The target is shikimate kinase from Stomatobaculum.

Target sequence: MSVDATSAAVRHRLKQHLFLIGFMGSGKSTVASTLSAALGLPALDSDACLEQELGCSIADFFSREGEQAFRDRETEFLRNLRGQSPCLISCGGGMALRSENRALMRLLGPVIYLTATPETVFSRIGTDTARPLLKDKKTPADIAAMMQARLPLYEDAASLKIATDHLSPAEITNELIRLLQPFLSGDESR

Starting binder: DPDDRIYRLRLRFDRAGRLLSARLRAPDGEVEEAEGPRADELLERLIESSGRLRRFYEARRRAEEVDARIDRETMKIVLADVKLHPPAQ

Backbone model:
Amino acid sequence: MSVDATSAAVRHRLKQHLFLIGFMGSGKSTVASTLSAALGLPALDSDACLEQELGCSIADFFSREGEQAFRDRETEFLRNLRGQSPCLISCGGGMALRSENRALMRLLGPVIYLTATPETVFSRIGTDTARPLLKDKKTPADIAAMMQARLPLYEDAASLKIATDHLSPAEITNELIRLLQPFLSGDESR
Amino acid sequence: DPDDRIYRLRLRFDRAGRLLSARLRAPDGEVEEAEGPRADELLERLIESSGRLRRFYEARRRAEEVDARIDRETMKIVLADVKLHPPAQ
């Protein structure tokens, strides 16, 4: 998708970070890629950044140091975004679990919650054989159960929810560019 | 109680961006619903003094439905849940 006049206008006015959150299979990574290209913002994947900082996979870090230690590193990642030039951050699924992280994200910029039905998530996850937890999820009801604990936390973090079911990443990106305009620099006054 | 501070506004639009209906729940729980031109009047009352909110709803006119929670004191959107029209066909 090429840049249009609306994309260029948004790019020039954006003074805050943008966060994408959502359950695995919500289309977060694909939308992050298309939105980054359209806006000309650097994209960061929080899990990838953290793996680079840790020097090991997240799974290995969990095994050695525990989940709580990893959640501490997620919080520090957000703190370190303060004062940095605007980026688009595709957040790992656990980023929004802590209330402190949700508050930090809201202070740092708009939080976009990409939603999908459990059926859509199941369909998308079913093609990803590299995730061991996925092969134990046999039905959309199994996926729904995994999603339920996170739904209210994602909603608490979010500024904007948008469903990805039945829409292409390009379609979602075009609408996000339009929908983000009220959140740009100069809209904090009245 | 956070709900005591929240307007809840649900808008529905056609594919041309025309406002079909509006439902406003005030913080005290009172609900006002309107269709057609009365929906436009209801929306205008809420956004009359807020350019930020007006720009937000103008940007939303391509949606099928917008369900927004708005802080009464600041008139800022706390959360907007946006459903887009599915692709034509």

All structures and binding outcomes here are computed predictions, and none has been measured.

## Mutant 1

Q: What does leucine in place of the binder's Val78 do?

A: It scores far below the starting design. Val78, on a strand, only grazes the target's Ala158 and Ser159, yet the mutant cannot be placed reliably on the target. Such light contacts do not explain the drop.

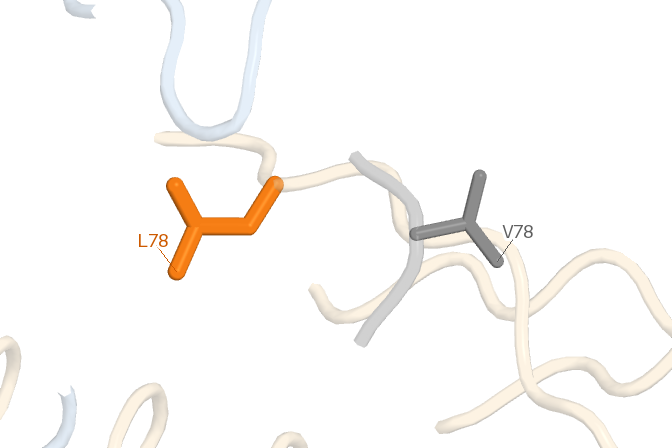
Leucine (new, orange) in place of Val78 (old, gray), overlaid on the earlier pose, with no target residue (blue elsewhere) near enough to draw. In every panel, a dashed line is a polar contact in that particular model; some don't hold up in repeat predictions, and the text doesn't count them.

## Mutant 2

Q: How does glutamate fare in place of Arg52, on the binder's second helix?

A: It scores below the start, with an uncertain pose. Arg52 lies against the target's Glu188 and hydrogen-bonds to its backbone. A negative charge may be repelled there and by neighboring Asp187.

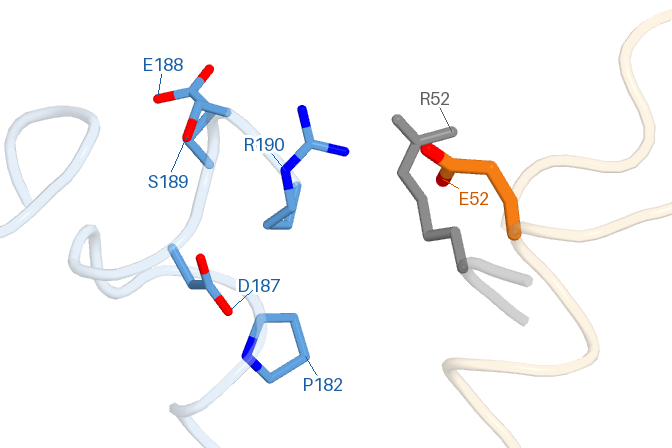
Glutamate in place of Arg52, with target Asp187 and Glu188.

## Mutant 3

Q: What about proline in place of Leu84, on the binder's fifth strand?

A: It scores level with the start and is not kept. Both side chains touch the target's Ile162 and Leu167, but proline trades Glu175 for Ala163. The binder shifts, its Arg60 gaining a salt bridge to target Glu188 and its Phe56 leaving target Pro182. Gains and losses may cancel.

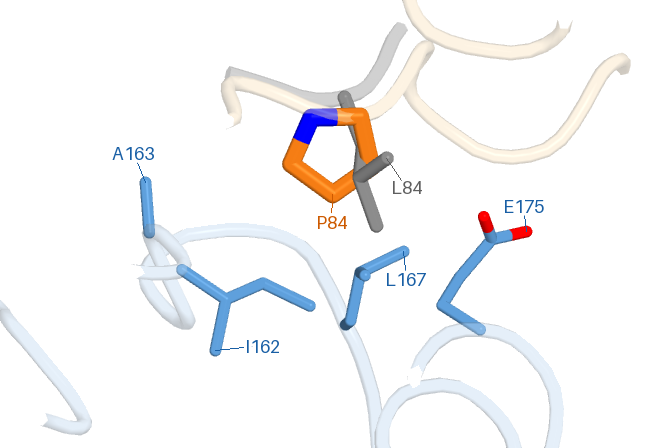
Proline in place of Leu84, with target Ile162, Ala163, Leu167 and Glu175.

## Mutant 4

Q: What follows from threonine in place of the binder's Ala80?

A: The mutant scores far below the start and has no dependable pose. Ala80 pairs backbone to backbone with the target's Ser159 and Lys161, and a branched side chain might crowd that pairing.

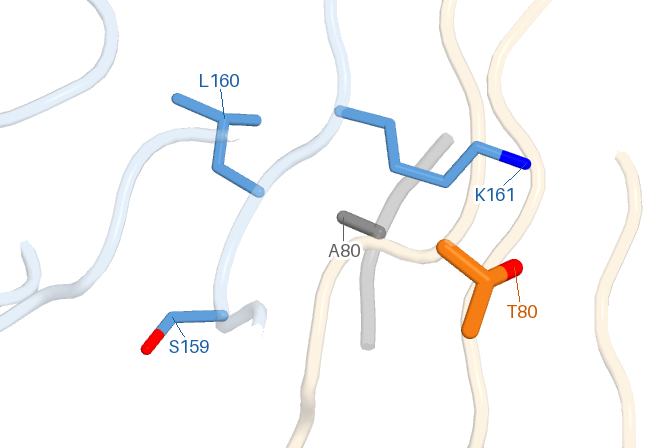
Threonine in place of Ala80, overlaid on the earlier pose, with target Ser159, Leu160 and Lys161.

## Mutant 5

Q: How does the binder do with histidine in place of Arg52, lysine in place of Arg69 and tryptophan in place of Val82?

A: It scores far below the start, and its placement is unclear. Originally, Arg52 meets target Glu188, and Arg69, on the fourth strand, brushes target Glu155. Val82 pairs with the backbone of target Lys161 and touches Leu179. Tryptophan may be too bulky there, but no swap is tested separately.

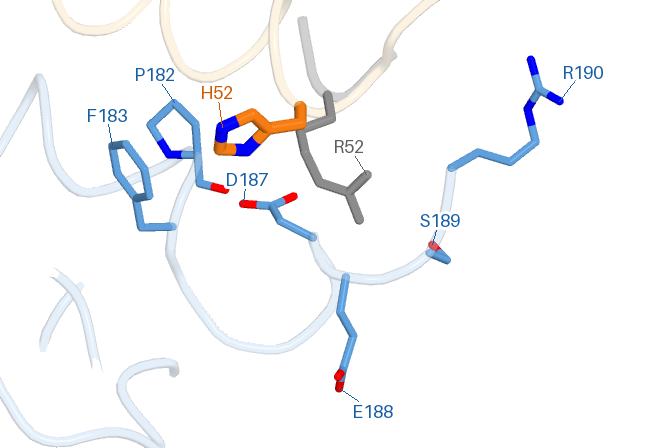
Histidine in place of Arg52, overlaid on the earlier pose, with target Pro182, Phe183 and Glu188.

## Mutant 6

Q: And with isoleucine in place of Arg52, lysine in place of Arg62 and threonine in place of Asp81?

A: This mutant scores below the start, without a trustworthy pose. At stake are Arg52's hydrogen bond to target Glu188, loop residue Arg62's contact with target Glu175, and Asp81's salt bridge to target Lys161. Any of these could matter.

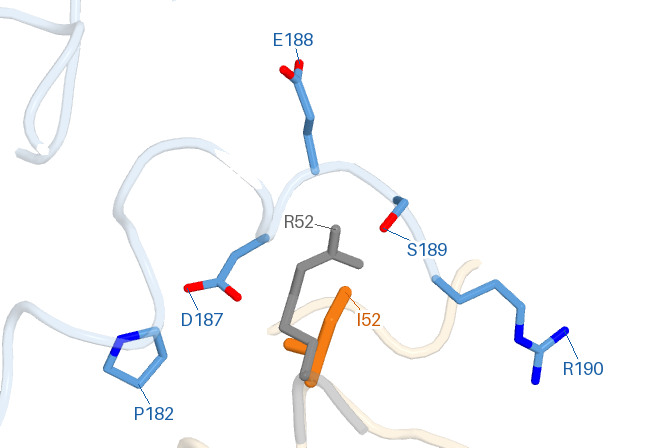
Isoleucine in place of Arg52, overlaid on the earlier pose, with target Pro182 and Glu188.

## Mutant 7

Q: What if the binder has tryptophan in place of Ser50, leucine in place of Val78 and alanine in place of Leu79?

A: It scores far below the start, and no clear pose emerges. Ser50, in a loop, has no lasting target contact, while Leu79 rests against the target's Ala158, Leu160 and Lys161. Alanine would probably reduce that packing, though the swap at 78 already causes a large drop alone.

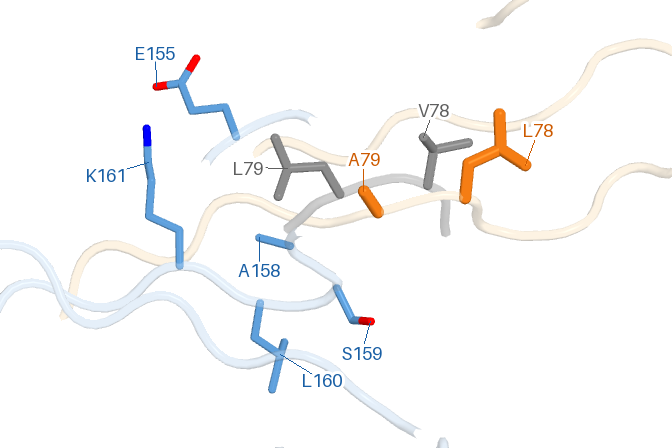
Alanine in place of Leu79 and leucine in place of Val78, with target Glu155 and Ala158 through Lys161.

## Mutant 8

Q: Where does leucine in place of the binder's Asp81 land?

A: It scores far below the start, with the pose in doubt. Asp81 reaches from the fifth strand to form a salt bridge with target Lys161. Leucine cannot, which suggests the charge pair matters.

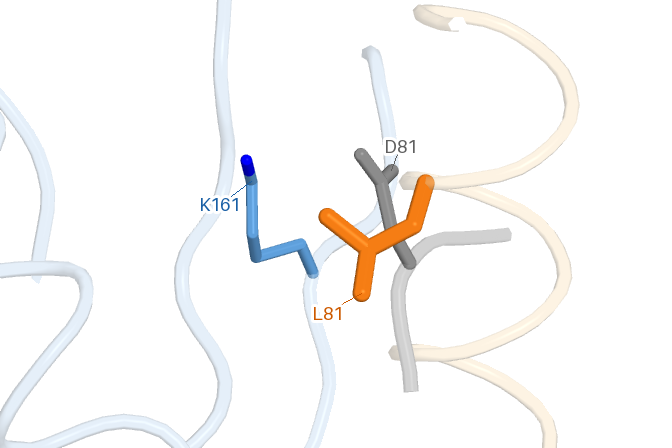
Leucine in place of Asp81, overlaid on the earlier pose, with target Lys161.

## Mutant 9

Q: What does glutamate in place of the binder's Val78 do?

A: Like leucine, it scores far below the start and leaves the pose unresolved. Valine's faint contact with target Ala158 and Ser159 explains little. Its preference for forming strands may help support the binder's shape.

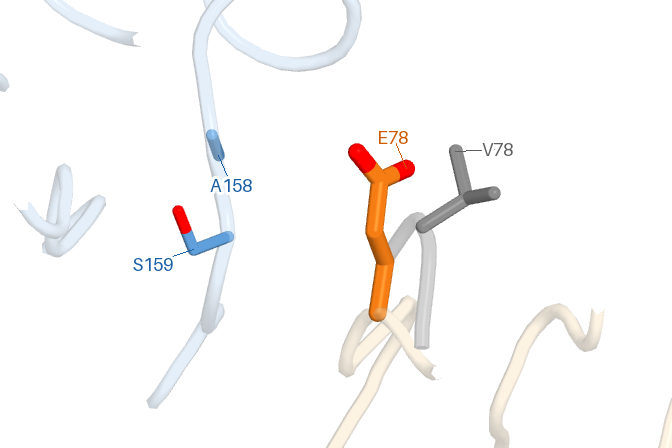
Glutamate in place of Val78, overlaid on the earlier pose, with target Ala158 and Ser159.

## Mutant 10

Q: How does phenylalanine fare in place of the binder's Arg52?

A: It scores far above the start and becomes the best design so far. Where arginine meets target Glu188, the ring settles against Pro182 and Phe183, and covering this nonpolar patch plausibly strengthens predicted binding. The binder's Arg61 and Arg62 also gain backbone hydrogen bonds to target Glu175, while its Leu79 loses touch with target Lys161.

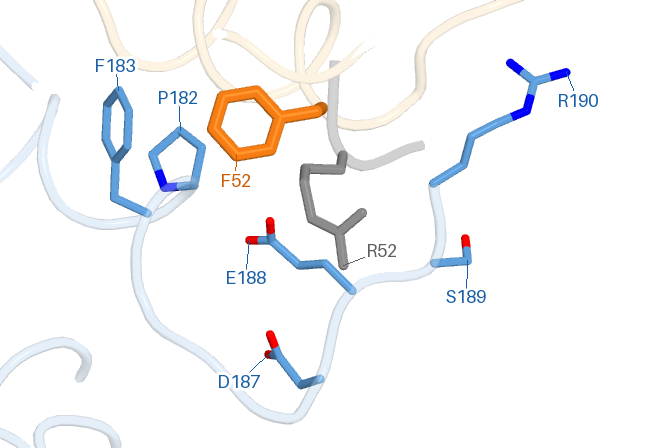
Phenylalanine in place of Arg52, with target Pro182, Phe183 and Glu188.

## Mutant 11

Q: With Phe52 kept, what comes of lysine in place of the binder's Arg62, tryptophan in place of Asp81 and leucine in place of Pro87?

A: The mutant scores far below the best design so far and cannot be positioned with confidence. Arg62 and Asp81 form salt bridges with target Glu171 and Lys161 respectively, and loop residue Pro87 touches target Leu167. Losing Asp81 is a plausible cause, given mutant 8, but the others may contribute.

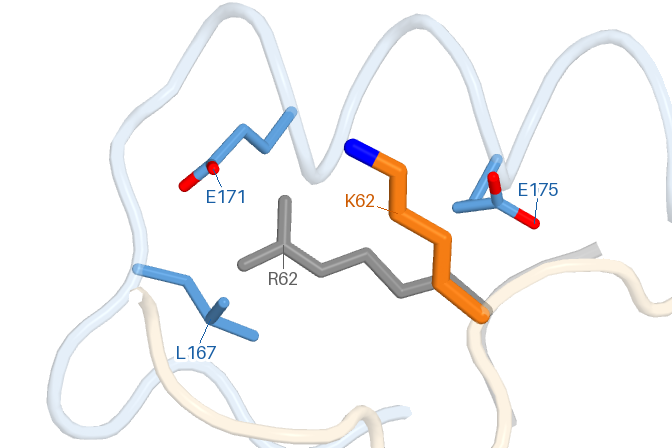
Lysine in place of Arg62, with target Leu167, Glu171 and Glu175.

## Mutant 12

Q: What about tyrosine in place of Ser49, on the binder's first helix?

A: It scores far below the best design so far. Neither residue contacts the target consistently. The binder's Arg62 shifts its packing from target Glu171 to Glu175, and its Leu79 leaves target Glu155, but these changes do not clearly explain so large a fall.

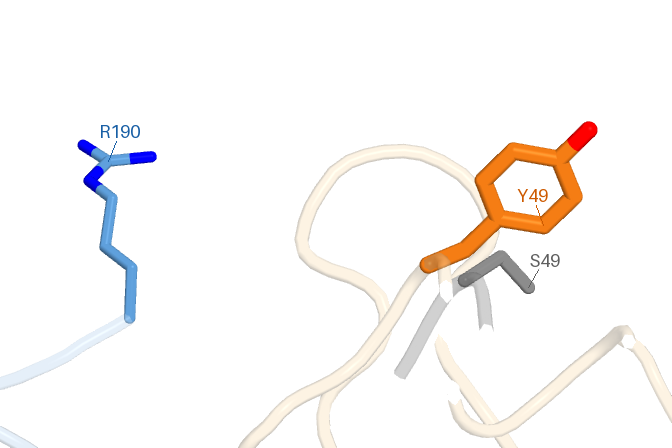
Tyrosine in place of Ser49, with target Arg190.

## Mutant 13

Q: How does the binder do with glutamine in place of Phe52, lysine in place of Arg61 and arginine in place of Lys76?

A: It scores above the best design so far, and all three swaps carry forward. Gln52 gives up target Phe183 but stays against Pro182, hydrogen-bonding to its backbone and pairing backbones with target Arg190. In the binder's loops, Lys61 keeps the contacts with target Glu175 and Arg178, perhaps with less repulsion from the latter. Position 76 trades packing against target Arg190 for hydrogen bonds to the backbone of Asp187 and Ser189. A better hold on the target's tail may explain the gain, though no single swap can be credited.

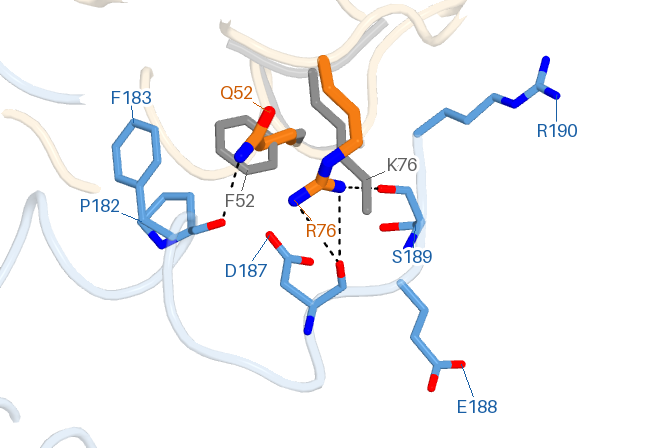
Glutamine in place of Phe52 and arginine in place of Lys76, with target Pro182, Phe183 and Asp187 through Arg190.

## Mutant 14

Q: What if the binder now has serine in place of Gly51, tryptophan in place of Ala59 and histidine in place of Val78?

A: It scores below the best design so far. On the second helix, Ser51 gains a hydrogen bond to target Ser189, while Trp59 keeps target Arg178 but exchanges Leu179 for Met1 and Gln181. His78 makes a backbone hydrogen bond to target Arg106. The binder's Lys61 and Arg62, however, lose their backbone bonds to target Glu175, which may outweigh the additions.

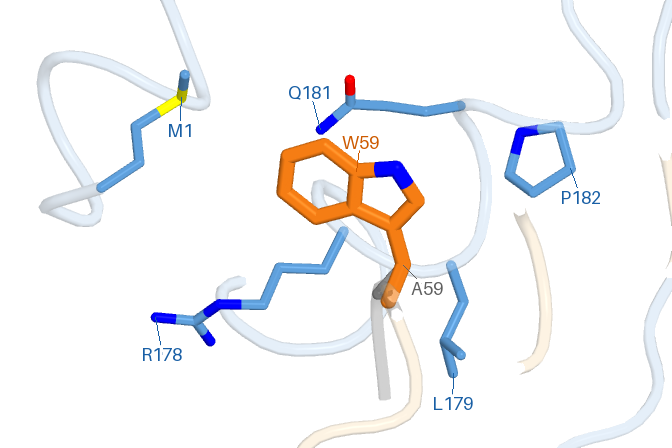
Tryptophan in place of Ala59, with target Met1, Arg178, Leu179 and Gln181.

## Mutant 15

Q: What does glutamine in place of the binder's Met75 do?

A: It scores about even with the best design so far and is not kept. Either loop residue only skims target Arg190, so there is probably little to gain or lose.

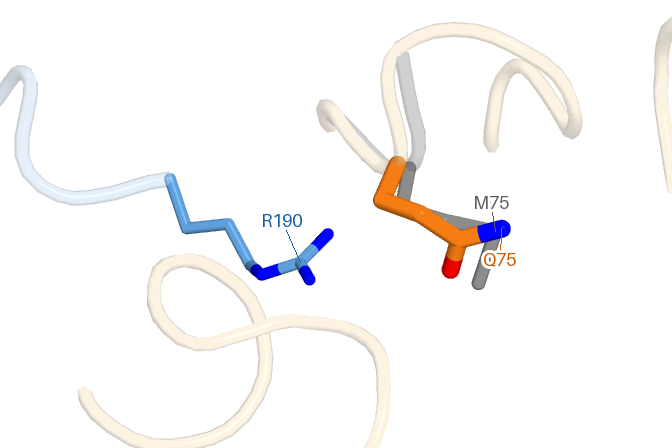
Glutamine in place of Met75, with target Arg190.

## What the predictions favor

The best design overall is mutant 13, which carries Gln52, Lys61 and Arg76 and scores far above the start.

Final binder: DPDDRIYRLRLRFDRAGRLLSARLRAPDGEVEEAEGPRADELLERLIESSGQLRRFYEARKRAEEVDARIDRETMRIVLADVKLHPPAQ

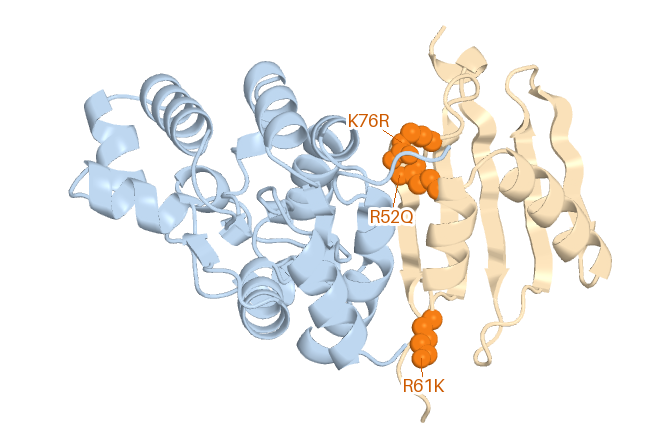
The final complex, with the target pale blue, the binder pale orange and side chains that differ from the start as orange spheres.

The predictions favor a binder strand that pairs with the backbone of the target's Ser159, Lys161 and Ala163. That strand does best with valine at 78, a small alanine at 80 and aspartate at 81 facing target Lys161. The binder's nonpolar Leu79, Val82, Leu84 and Pro87 cover the target's Leu160, Ile162, Leu167 and Leu179, and proline is tolerated at 84.

Alongside, the binder's Phe56 and Ala59 lie against the target's last helix, and its 61–62 loop bonds to target Glu175, with Arg62 bridging to target Glu171. Position 52 is favored when it engages target Pro182, either as phenylalanine or, together with Lys61 and Arg76, as a glutamine that also reaches the tail.

The predictions disfavor glutamate at 52, tyrosine at 49, leucine or glutamate at 78, threonine at 80 and loss of the charge at 81. Tryptophan at 59 or 82 is also suspect, though each is tested only alongside other swaps.